The target is an ArsR family transcriptional regulator from Halobacteria.

Target sequence: MSNQLPLRPSIEHTPQSRSALVLGDEESTAVLESLAPETARKILSTLADRPATASDVADRVDTSVQNAHYHLSKLRDADLVTDAGTWYSSKGKEMTVYALTSNRLELRIGTGESATSTPTDRLRAPNSPSCNTTGD

Starting minibinder: GKKISAEEFADLLANNGEEAKEAIEEMGDEEIAKTFKENFDKIMDAYFGKNGGEEEDDEELNELLIKAHAAKDKDPKAFAKYFKQAIKKILESN

Folding the sequences together gives this model.
């Protein structure tokens, strides 16, 4: 018959891989600035669990919808968050559903570290990944 | 001019909006940018963390906040303009 409100259709979104960011690029600067506030990082942790609206994020992070939307907009401009779908409130208003663009962020400083081709030489005792401490 | 920290301004904004407005009106654009650009997100988190819970948001206010953030390291006059407009919108909502 007719659809009922509120309406929360299933979200079909799969996080994608993202190229490493190089420190100093405009893109890496925007990403780092968007992540600097603790609220922004909490929002990302919330979305890592599942997609959500700004209202859902605000409730989970314990901030206002206005503040959540501000941070989500910056995170979207930095391509850390994307629009993954639409839900509808009890009044029929469209609510954007946000999701992580990628669940992995890699930043390179430009000094380049290469893992050995077989890191198993460091075997089951990873108390210290201390290759750096012995390399003068 | 007056010196006010970002934390003091967030408290004024939350508790004494008229004083917050007067403090900003007494500052020049460069002073506003120097005083607030590095703590802008902290002011917003402090203010909106206490004054949250509404289901709706103000899209015009969000645009002003995004524009202020975008200008903060590039254009002090633009930052000050958008910051003042955002503060005015915040106080009109109270």
């Amino acid at each position: 018959m007719s659809n009922q409100l509120p309406l929360r259709p299933s979200i079909e979104h799969t996080p994608q891989s993202r190229s490493a960011l190089v420190l100093g690029d405009e893109e890496s600067t925007a990403v780092l600035e968007s992540l600097a506030p603790e609220t922004a990082r909490k929002i990302l942790s919330t979305l890592a669990d599942r997609p959500a609206t700004a209202s859902d994020v605000a409730d989970r992070v314990d901030t206002s919808v206005q503040n959540a939307h501000y941070h989500l907009s910056k995170l979207r401009d930095a391509d850390l968050v994307t629009d993954a779908g639409t839900w509808y409130s009890s009044k029929g208003k469209e609510m954007t559903v946000y999701a992580l663009t990628s669940n992995r962020l890699e930043l390179r400083i430009g000094t380049g570290e290469s893992a050995t081709s077989t890191p198993t030489d460091r075997l089951r005792a990873p108390n210290s990944p201390s290759c750096n401490t012995t390399g003068d | 001019g007056k010196k006010i920290s970002a934390e003091e301004f967030a408290d004024l904004l939350a508790n004494n909006g008229e004083e917050a407005k007067e403090a900003i009106e007494e500052m020049g654009d460069e002073e506003i940018a120097k005083t607030f650009k590095e703590n802008f997100d902290k002011i917003m988190d402090a203010y909106f963390g206490k004054n949250g819970g509404e289901e709706e948001d103000d899209e015009e206010l969000n645009e002003l906040l995004i524009k202020a953030h975008a200008a903060k390291d590039k254009d002090p006059k633009a930052f000050a303009k958008y910051f003042k407009q955002a503060i005015k919108k915040i106080l009109e909502s109270n």

All structures and outcomes here were computed rather than measured, with each effect judged by comparing predicted interfaces.

## Design 1: Positions 58 and 65

Changing the binder's aspartate 58 to leucine and leucine 65 to aspartate made the design rank far lower than its parent, the starting sequence. In the parent, the backbone of Asp58 hydrogen-bonded to target Gln66, and Leu65 lay against target Tyr70. The variant could not be placed reliably on the target. Burying a charge against an aromatic ring may have been costly, but the two substitutions were not tested separately.

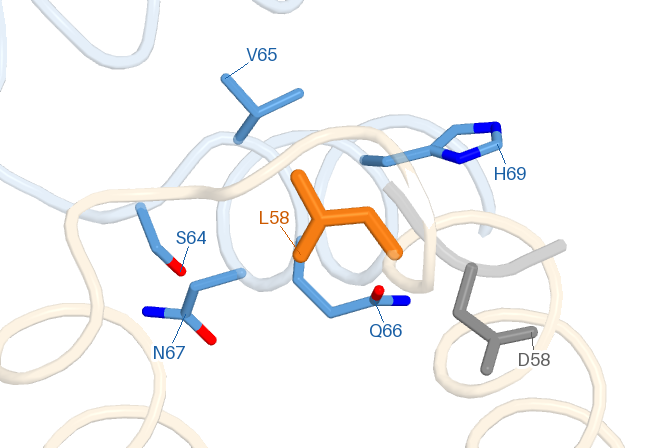
Aspartate 58 to leucine, overlaid on the parent's pose near target Ser64, Val65, Gln66, Asn67 and His69, with the old side chain gray, the new one orange and target residues blue. Here and below, any dashes link polar atoms that lie close in one sampled model; some don't hold up in repeat predictions, and the text doesn't count them.

## Design 2: Position 52

With glycine 52 changed to lysine, the binder was predicted to bind better. This loop glycine had only grazed target Ser64. Lysine formed a salt bridge with target Asp62 and rested against Thr63 and Ser64, so its length and positive charge probably suited this acidic target loop. This design became the parent.

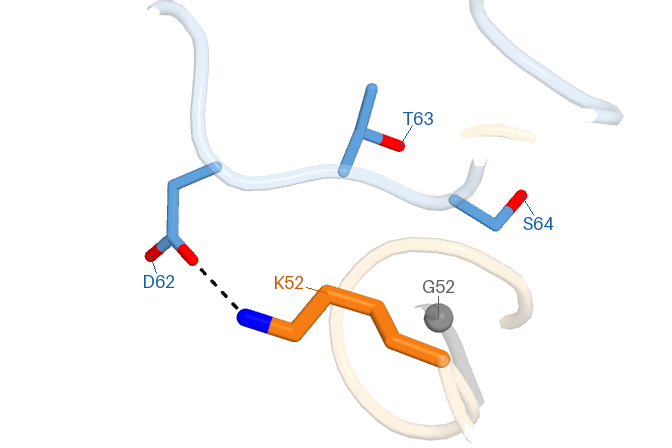
Glycine 52 to lysine, with target Asp62, Thr63 and Ser64.

## Design 3: Positions 52 and 65

Substituting lysine 52 to asparagine and leucine 65 to isoleucine sharply decreased predicted affinity. The shorter, neutral Asn52 kept none of lysine's contacts, while Ile65 still met target Tyr70. Elsewhere, binder Met44 and Phe48 gained contacts, but binder Asn62 lost its hydrogen bonds and Ile66 left target Tyr70. Both the missing salt bridge and a helix disturbed by isoleucine's branching could have contributed.

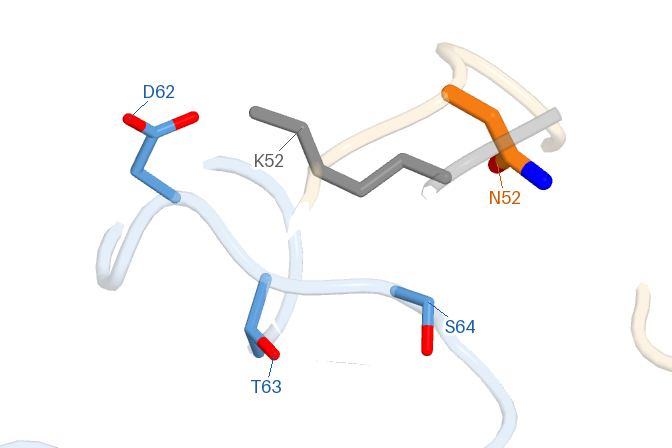
Lysine 52 to asparagine, with target Asp62, Thr63 and Ser64.

## Design 4: Position 40

The change of phenylalanine 40 to tryptophan ranked lower. Phe40, in the binder's fourth helix, had sat against target Tyr70, whereas the larger ring hardly reached it. Binder Asp41 also lost its packing against Tyr70, and Phe48 and Lys52 lost theirs against target Ser64. The extra bulk may have nudged the helix out of position.

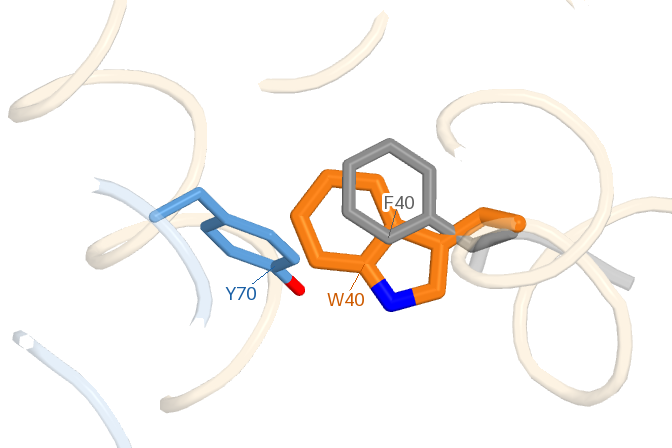
Phenylalanine 40 to tryptophan, with target Tyr70.

## Design 5: Positions 48 and 66

A binder carrying phenylalanine 48 to methionine and isoleucine 66 to valine was predicted to bind much worse. Phe48 had covered target Ser64, Gln66 and Asn67. Met48 stayed against the last two and made a backbone hydrogen bond to Ser64. Ile66 had contacted target Tyr70, Ser73 and Lys74, but Val66 only brushed Tyr70, Ser73 and Asp77. Both side chains offered less surface, and this design alone could not show which mattered.

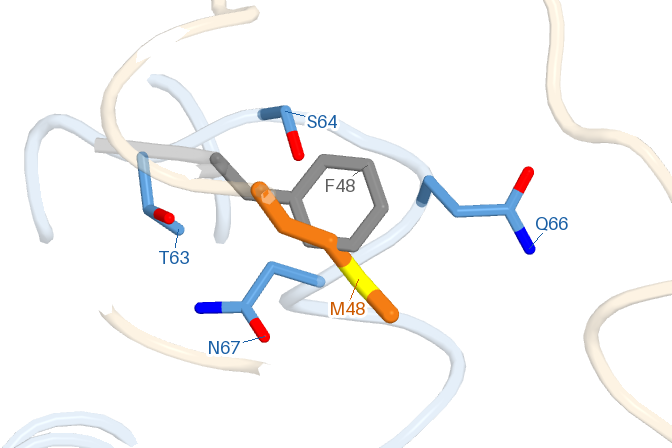
Phenylalanine 48 to methionine, with target Thr63, Ser64, Gln66 and Asn67.

## Design 6: Position 40

Predicted affinity decreased steeply when phenylalanine 40 was changed to tyrosine. The new ring lay against target Tyr70 as the old one had, so the contacts did not explain the drop. Together with the tryptophan result, it suggested that this position had little tolerance for anything larger or more polar than phenylalanine.

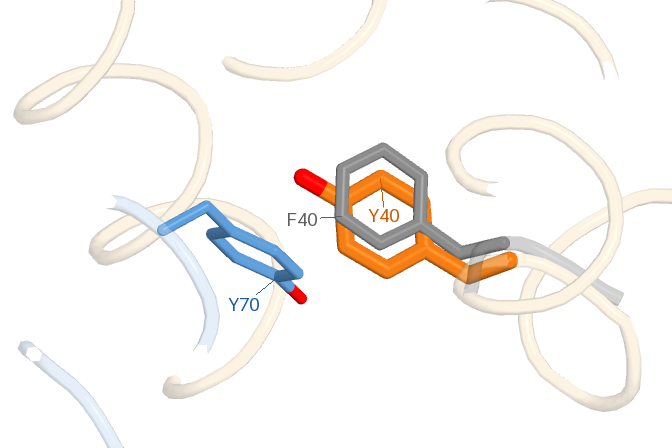
Phenylalanine 40 to tyrosine, with target Tyr70.

## Design 7: Position 66

On its own, isoleucine 66 to valine left the ranking about the same, and the parent was retained. Valine, one carbon shorter, kept the contact with target Tyr70 and gave up Ser73 and Lys74, which were apparently dispensable for this residue. That pointed to Met48, alone or combined with Val66, as the source of the loss in design 5.

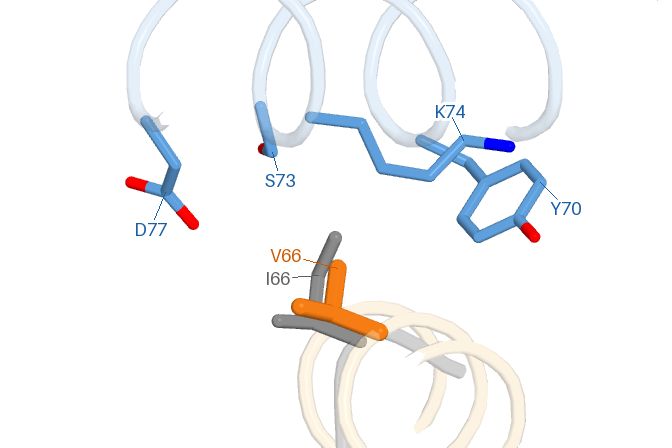
Isoleucine 66 to valine, with target Tyr70, Ser73, Lys74 and Asp77.

## Design 8: Positions 36 and 66

Phenylalanine 36 to tyrosine, paired with isoleucine 66 to leucine, ranked higher. Position 36, in the binder's third helix, had no consistent contact with the target in either form. Leu66, in the fifth helix, kept target Tyr70 and Ser73 but no longer reached Lys74. The contacts offered no clear reason for the gain. Leucine generally suits helices better than isoleucine, though neither substitution could be credited alone. Both were carried into the new parent.

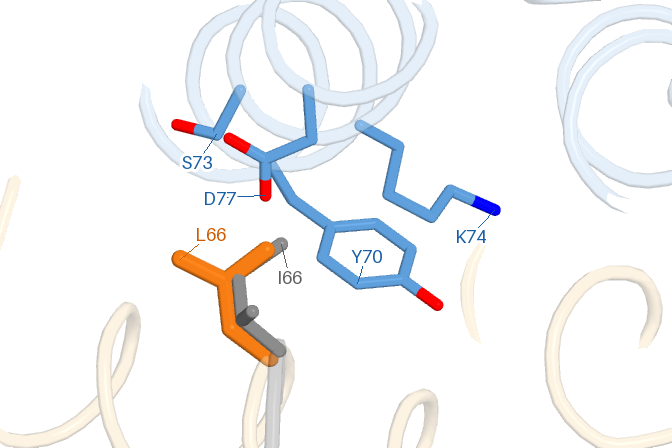
Isoleucine 66 to leucine, with target Tyr70, Ser73, Lys74 and Asp77.

## Design 9: Position 62

Changing asparagine 62 to tyrosine led to far worse predicted binding. The binder's Asn62 had nestled against target His69 and hydrogen-bonded to the backbone of Tyr70. With tyrosine, no dependable binding arrangement emerged. A residue so close to the target's backbone probably had no room to grow into an aromatic ring.

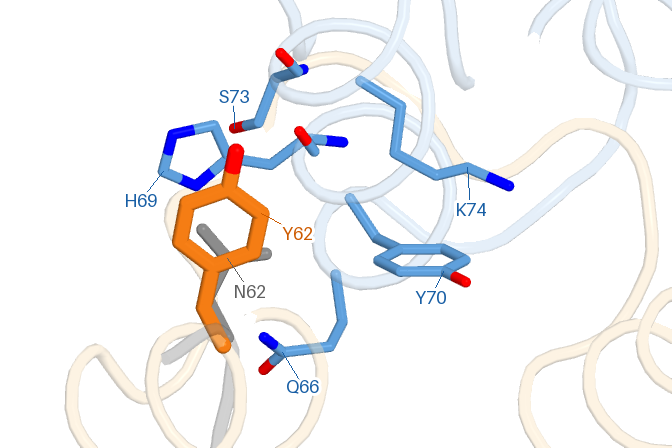
Asparagine 62 to tyrosine, overlaid on the parent's pose near target Gln66, His69, Tyr70, Ser73 and Lys74.

## Design 10: Position 69

Predicted affinity was essentially unchanged by the binder substitution histidine 69 to asparagine. Both residues leaned on target Tyr70 and Lys74, suggesting that a smaller polar side chain could do the job of the ring. The parent kept its histidine.

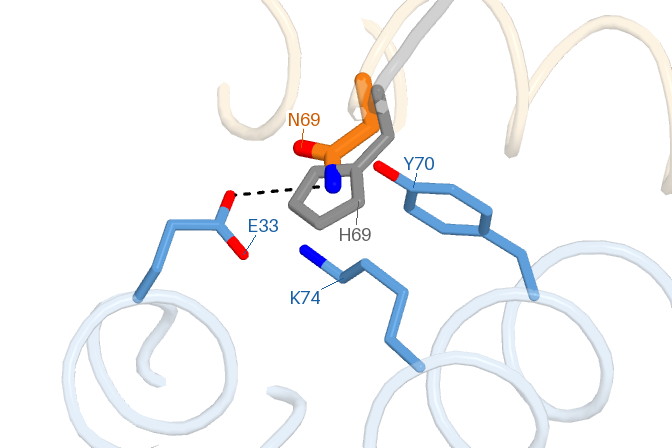
Binder histidine 69 to asparagine, with target Glu33, Tyr70 and Lys74.

## Design 11: Positions 48 and 61

The combination of phenylalanine 48 to glutamine and leucine 61 to methionine ranked much lower. In the parent, both residues pressed against target Gln66, with Phe48 also spanning Ser64 and Asn67. The variant's position on the target was uncertain. As in design 5, losing the broad, rigid ring was a plausible cause, although Met61 may have shared the responsibility.

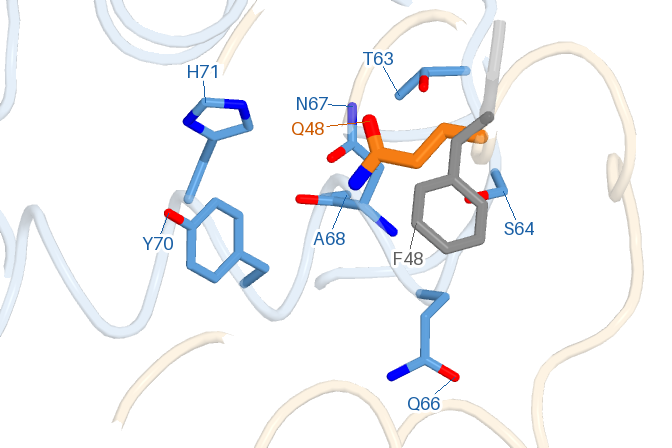
Phenylalanine 48 to glutamine, overlaid on the parent's pose near target Ser64, Gln66, Asn67 and Tyr70.

## Design 12: Position 41

Aspartate 41 to methionine produced a large decrease in predicted affinity. From the fourth helix, Asp41 had touched target Pro37 and Tyr70, hydrogen-bonded to Tyr70 and formed a salt bridge with Lys74. The methionine variant had no trustworthy docked structure. A longer, nonpolar side chain likely fitted poorly here and left those polar target groups without a partner.

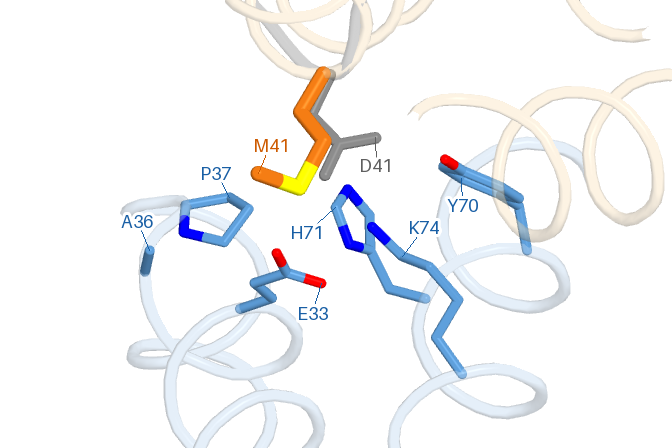
Aspartate 41 to methionine, overlaid on the parent's pose near target Pro37, Tyr70, His71 and Lys74.

## Design 13: Positions 49 and 54

After glycine 49 was changed to lysine and glutamate 54 to proline, the binder was predicted to bind better. Lys49, in the fourth helix, only skimmed target Asp62 and Thr63, as glycine had. Pro54, in the following loop, came lightly against target Val65, where glutamate had made no lasting contact. Binder Lys52 also lost its contact with target Ser64.

These small shifts did not account for the gain. A steadier helix, a stiffer loop or a more positive charge near target Asp62 might each have helped. This design became the parent, with both substitutions.

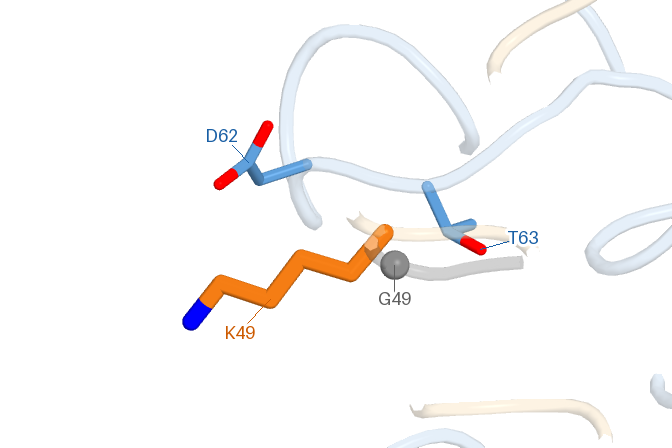
Glycine 49 to lysine, with target Asp62 and Thr63.

## Design 14: Positions 55 and 73

Two loop substitutions, glutamate 55 to glutamine and aspartate 73 to glutamate, ranked about level with the parent. Position 55 remained in faint contact with target Ser55 and Val65. Binder Asp73 had been close to the similarly charged target Glu33, whereas Glu73 had no stable contact, and binder Asp57 lost touch with target Val65. Easing the apparent repulsion brought no net benefit in this pairing, and neither substitution was kept.

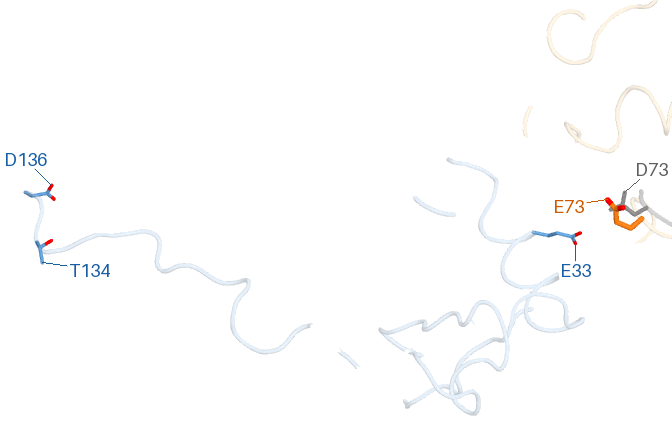
Aspartate 73 to glutamate, with target Glu33, Thr134 and Asp136.

## Design 15: Positions 41 and 57

Changing aspartate 41 to serine and aspartate 57 to asparagine made little difference to predicted affinity, so the parent stayed. Ser41 still touched target Pro37 and hydrogen-bonded to Tyr70, and it replaced the salt bridge to Lys74 with a hydrogen bond. Asn57 stayed against target His69 but moved its hydrogen bond from that residue to Gln66 and left Val65.

Elsewhere, binder Lys52 regained target Ser64, binder Lys72 formed a salt bridge with target Glu33, and binder Glu56 lost its packing against target Lys93. Gains may have offset losses, but position 41 seemed to depend more on being small and polar than on being charged.

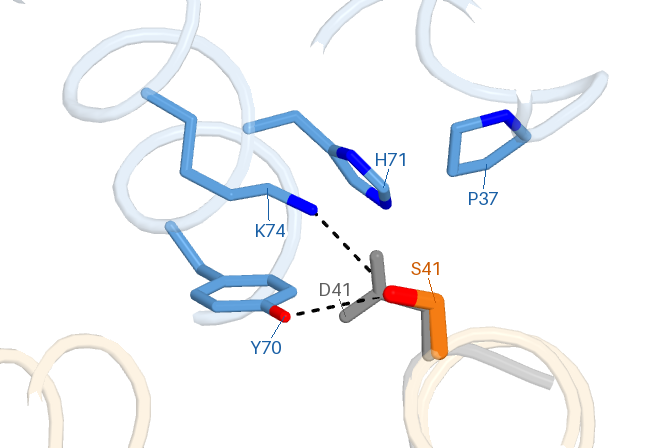
Aspartate 41 to serine, with target Pro37, Tyr70, His71 and Lys74.

## Design 16: Positions 40 and 41

With phenylalanine 40 to tryptophan and aspartate 41 to tyrosine, the design ranked far lower. Phe40 only grazed target Tyr70 in this parent, while Asp41 held its contacts with Pro37, Tyr70 and Lys74. The variant could not be docked convincingly. Two enlarged side chains probably crowded the area around Tyr70, though Trp40 had already been unfavorable in design 4 and the share due to Tyr41 was unknown.

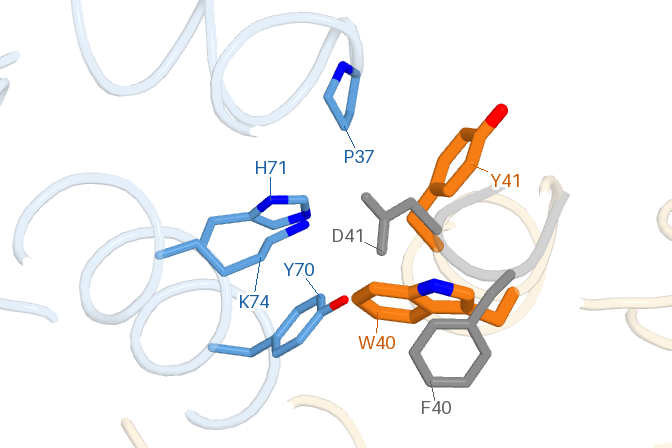
Phenylalanine 40 to tryptophan and aspartate 41 to tyrosine, overlaid on the parent's pose near target Pro37, Tyr70, His71 and Lys74.

## What the predictions favor

The best overall was design 13, which ranked far higher than the start and had a confidently predicted interface. It carried Tyr36, Lys49, Lys52, Pro54 and Leu66.

Final sequence: GKKISAEEFADLLANNGEEAKEAIEEMGDEEIAKTYKENFDKIMDAYFKKNKGPEEDDEELNELLLKAHAAKDKDPKAFAKYFKQAIKKILESN

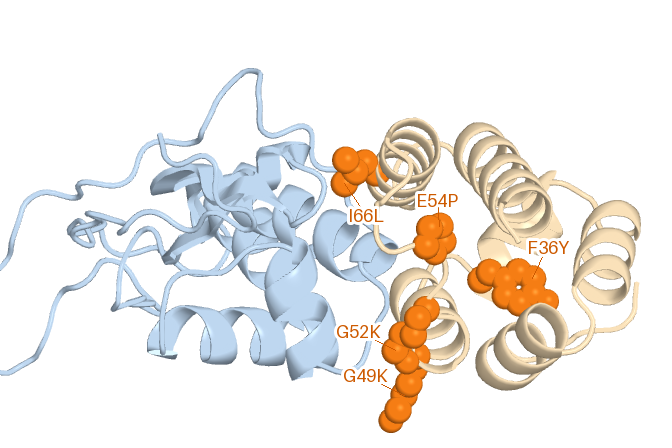
The final complex, with the target pale blue, the binder pale orange and side chains that differ from the start as orange spheres.

The predictions favor a binder that surrounds target Tyr70 with closely fitted side chains. That means phenylalanine at binder position 40, aliphatic residues such as leucine at 65 and 66, and histidine or asparagine at 69. Small hydrogen-bonding residues suit position 41, facing target Tyr70 and Lys74, and position 62, facing the Tyr70 backbone and Ser73.

Around target Ser64, Gln66 and Asn67, the predictions favor keeping binder Phe48, with Leu61 and the Asp58 backbone also meeting Gln66. A lysine at 52, reaching target Asp62, gave the only gain traced to a single substitution. Binder Asp45 hydrogen-bonded to target Thr39, Asn67 and His71, and binder Glu56 formed a salt bridge with target Lys93, but neither was varied.

The clearest things to avoid are larger rings at 40 and bulky side chains at 41 or 62. Replacing Phe48, removing Lys52 or putting a charge at 65 also looks risky, though those changes were only tested in pairs.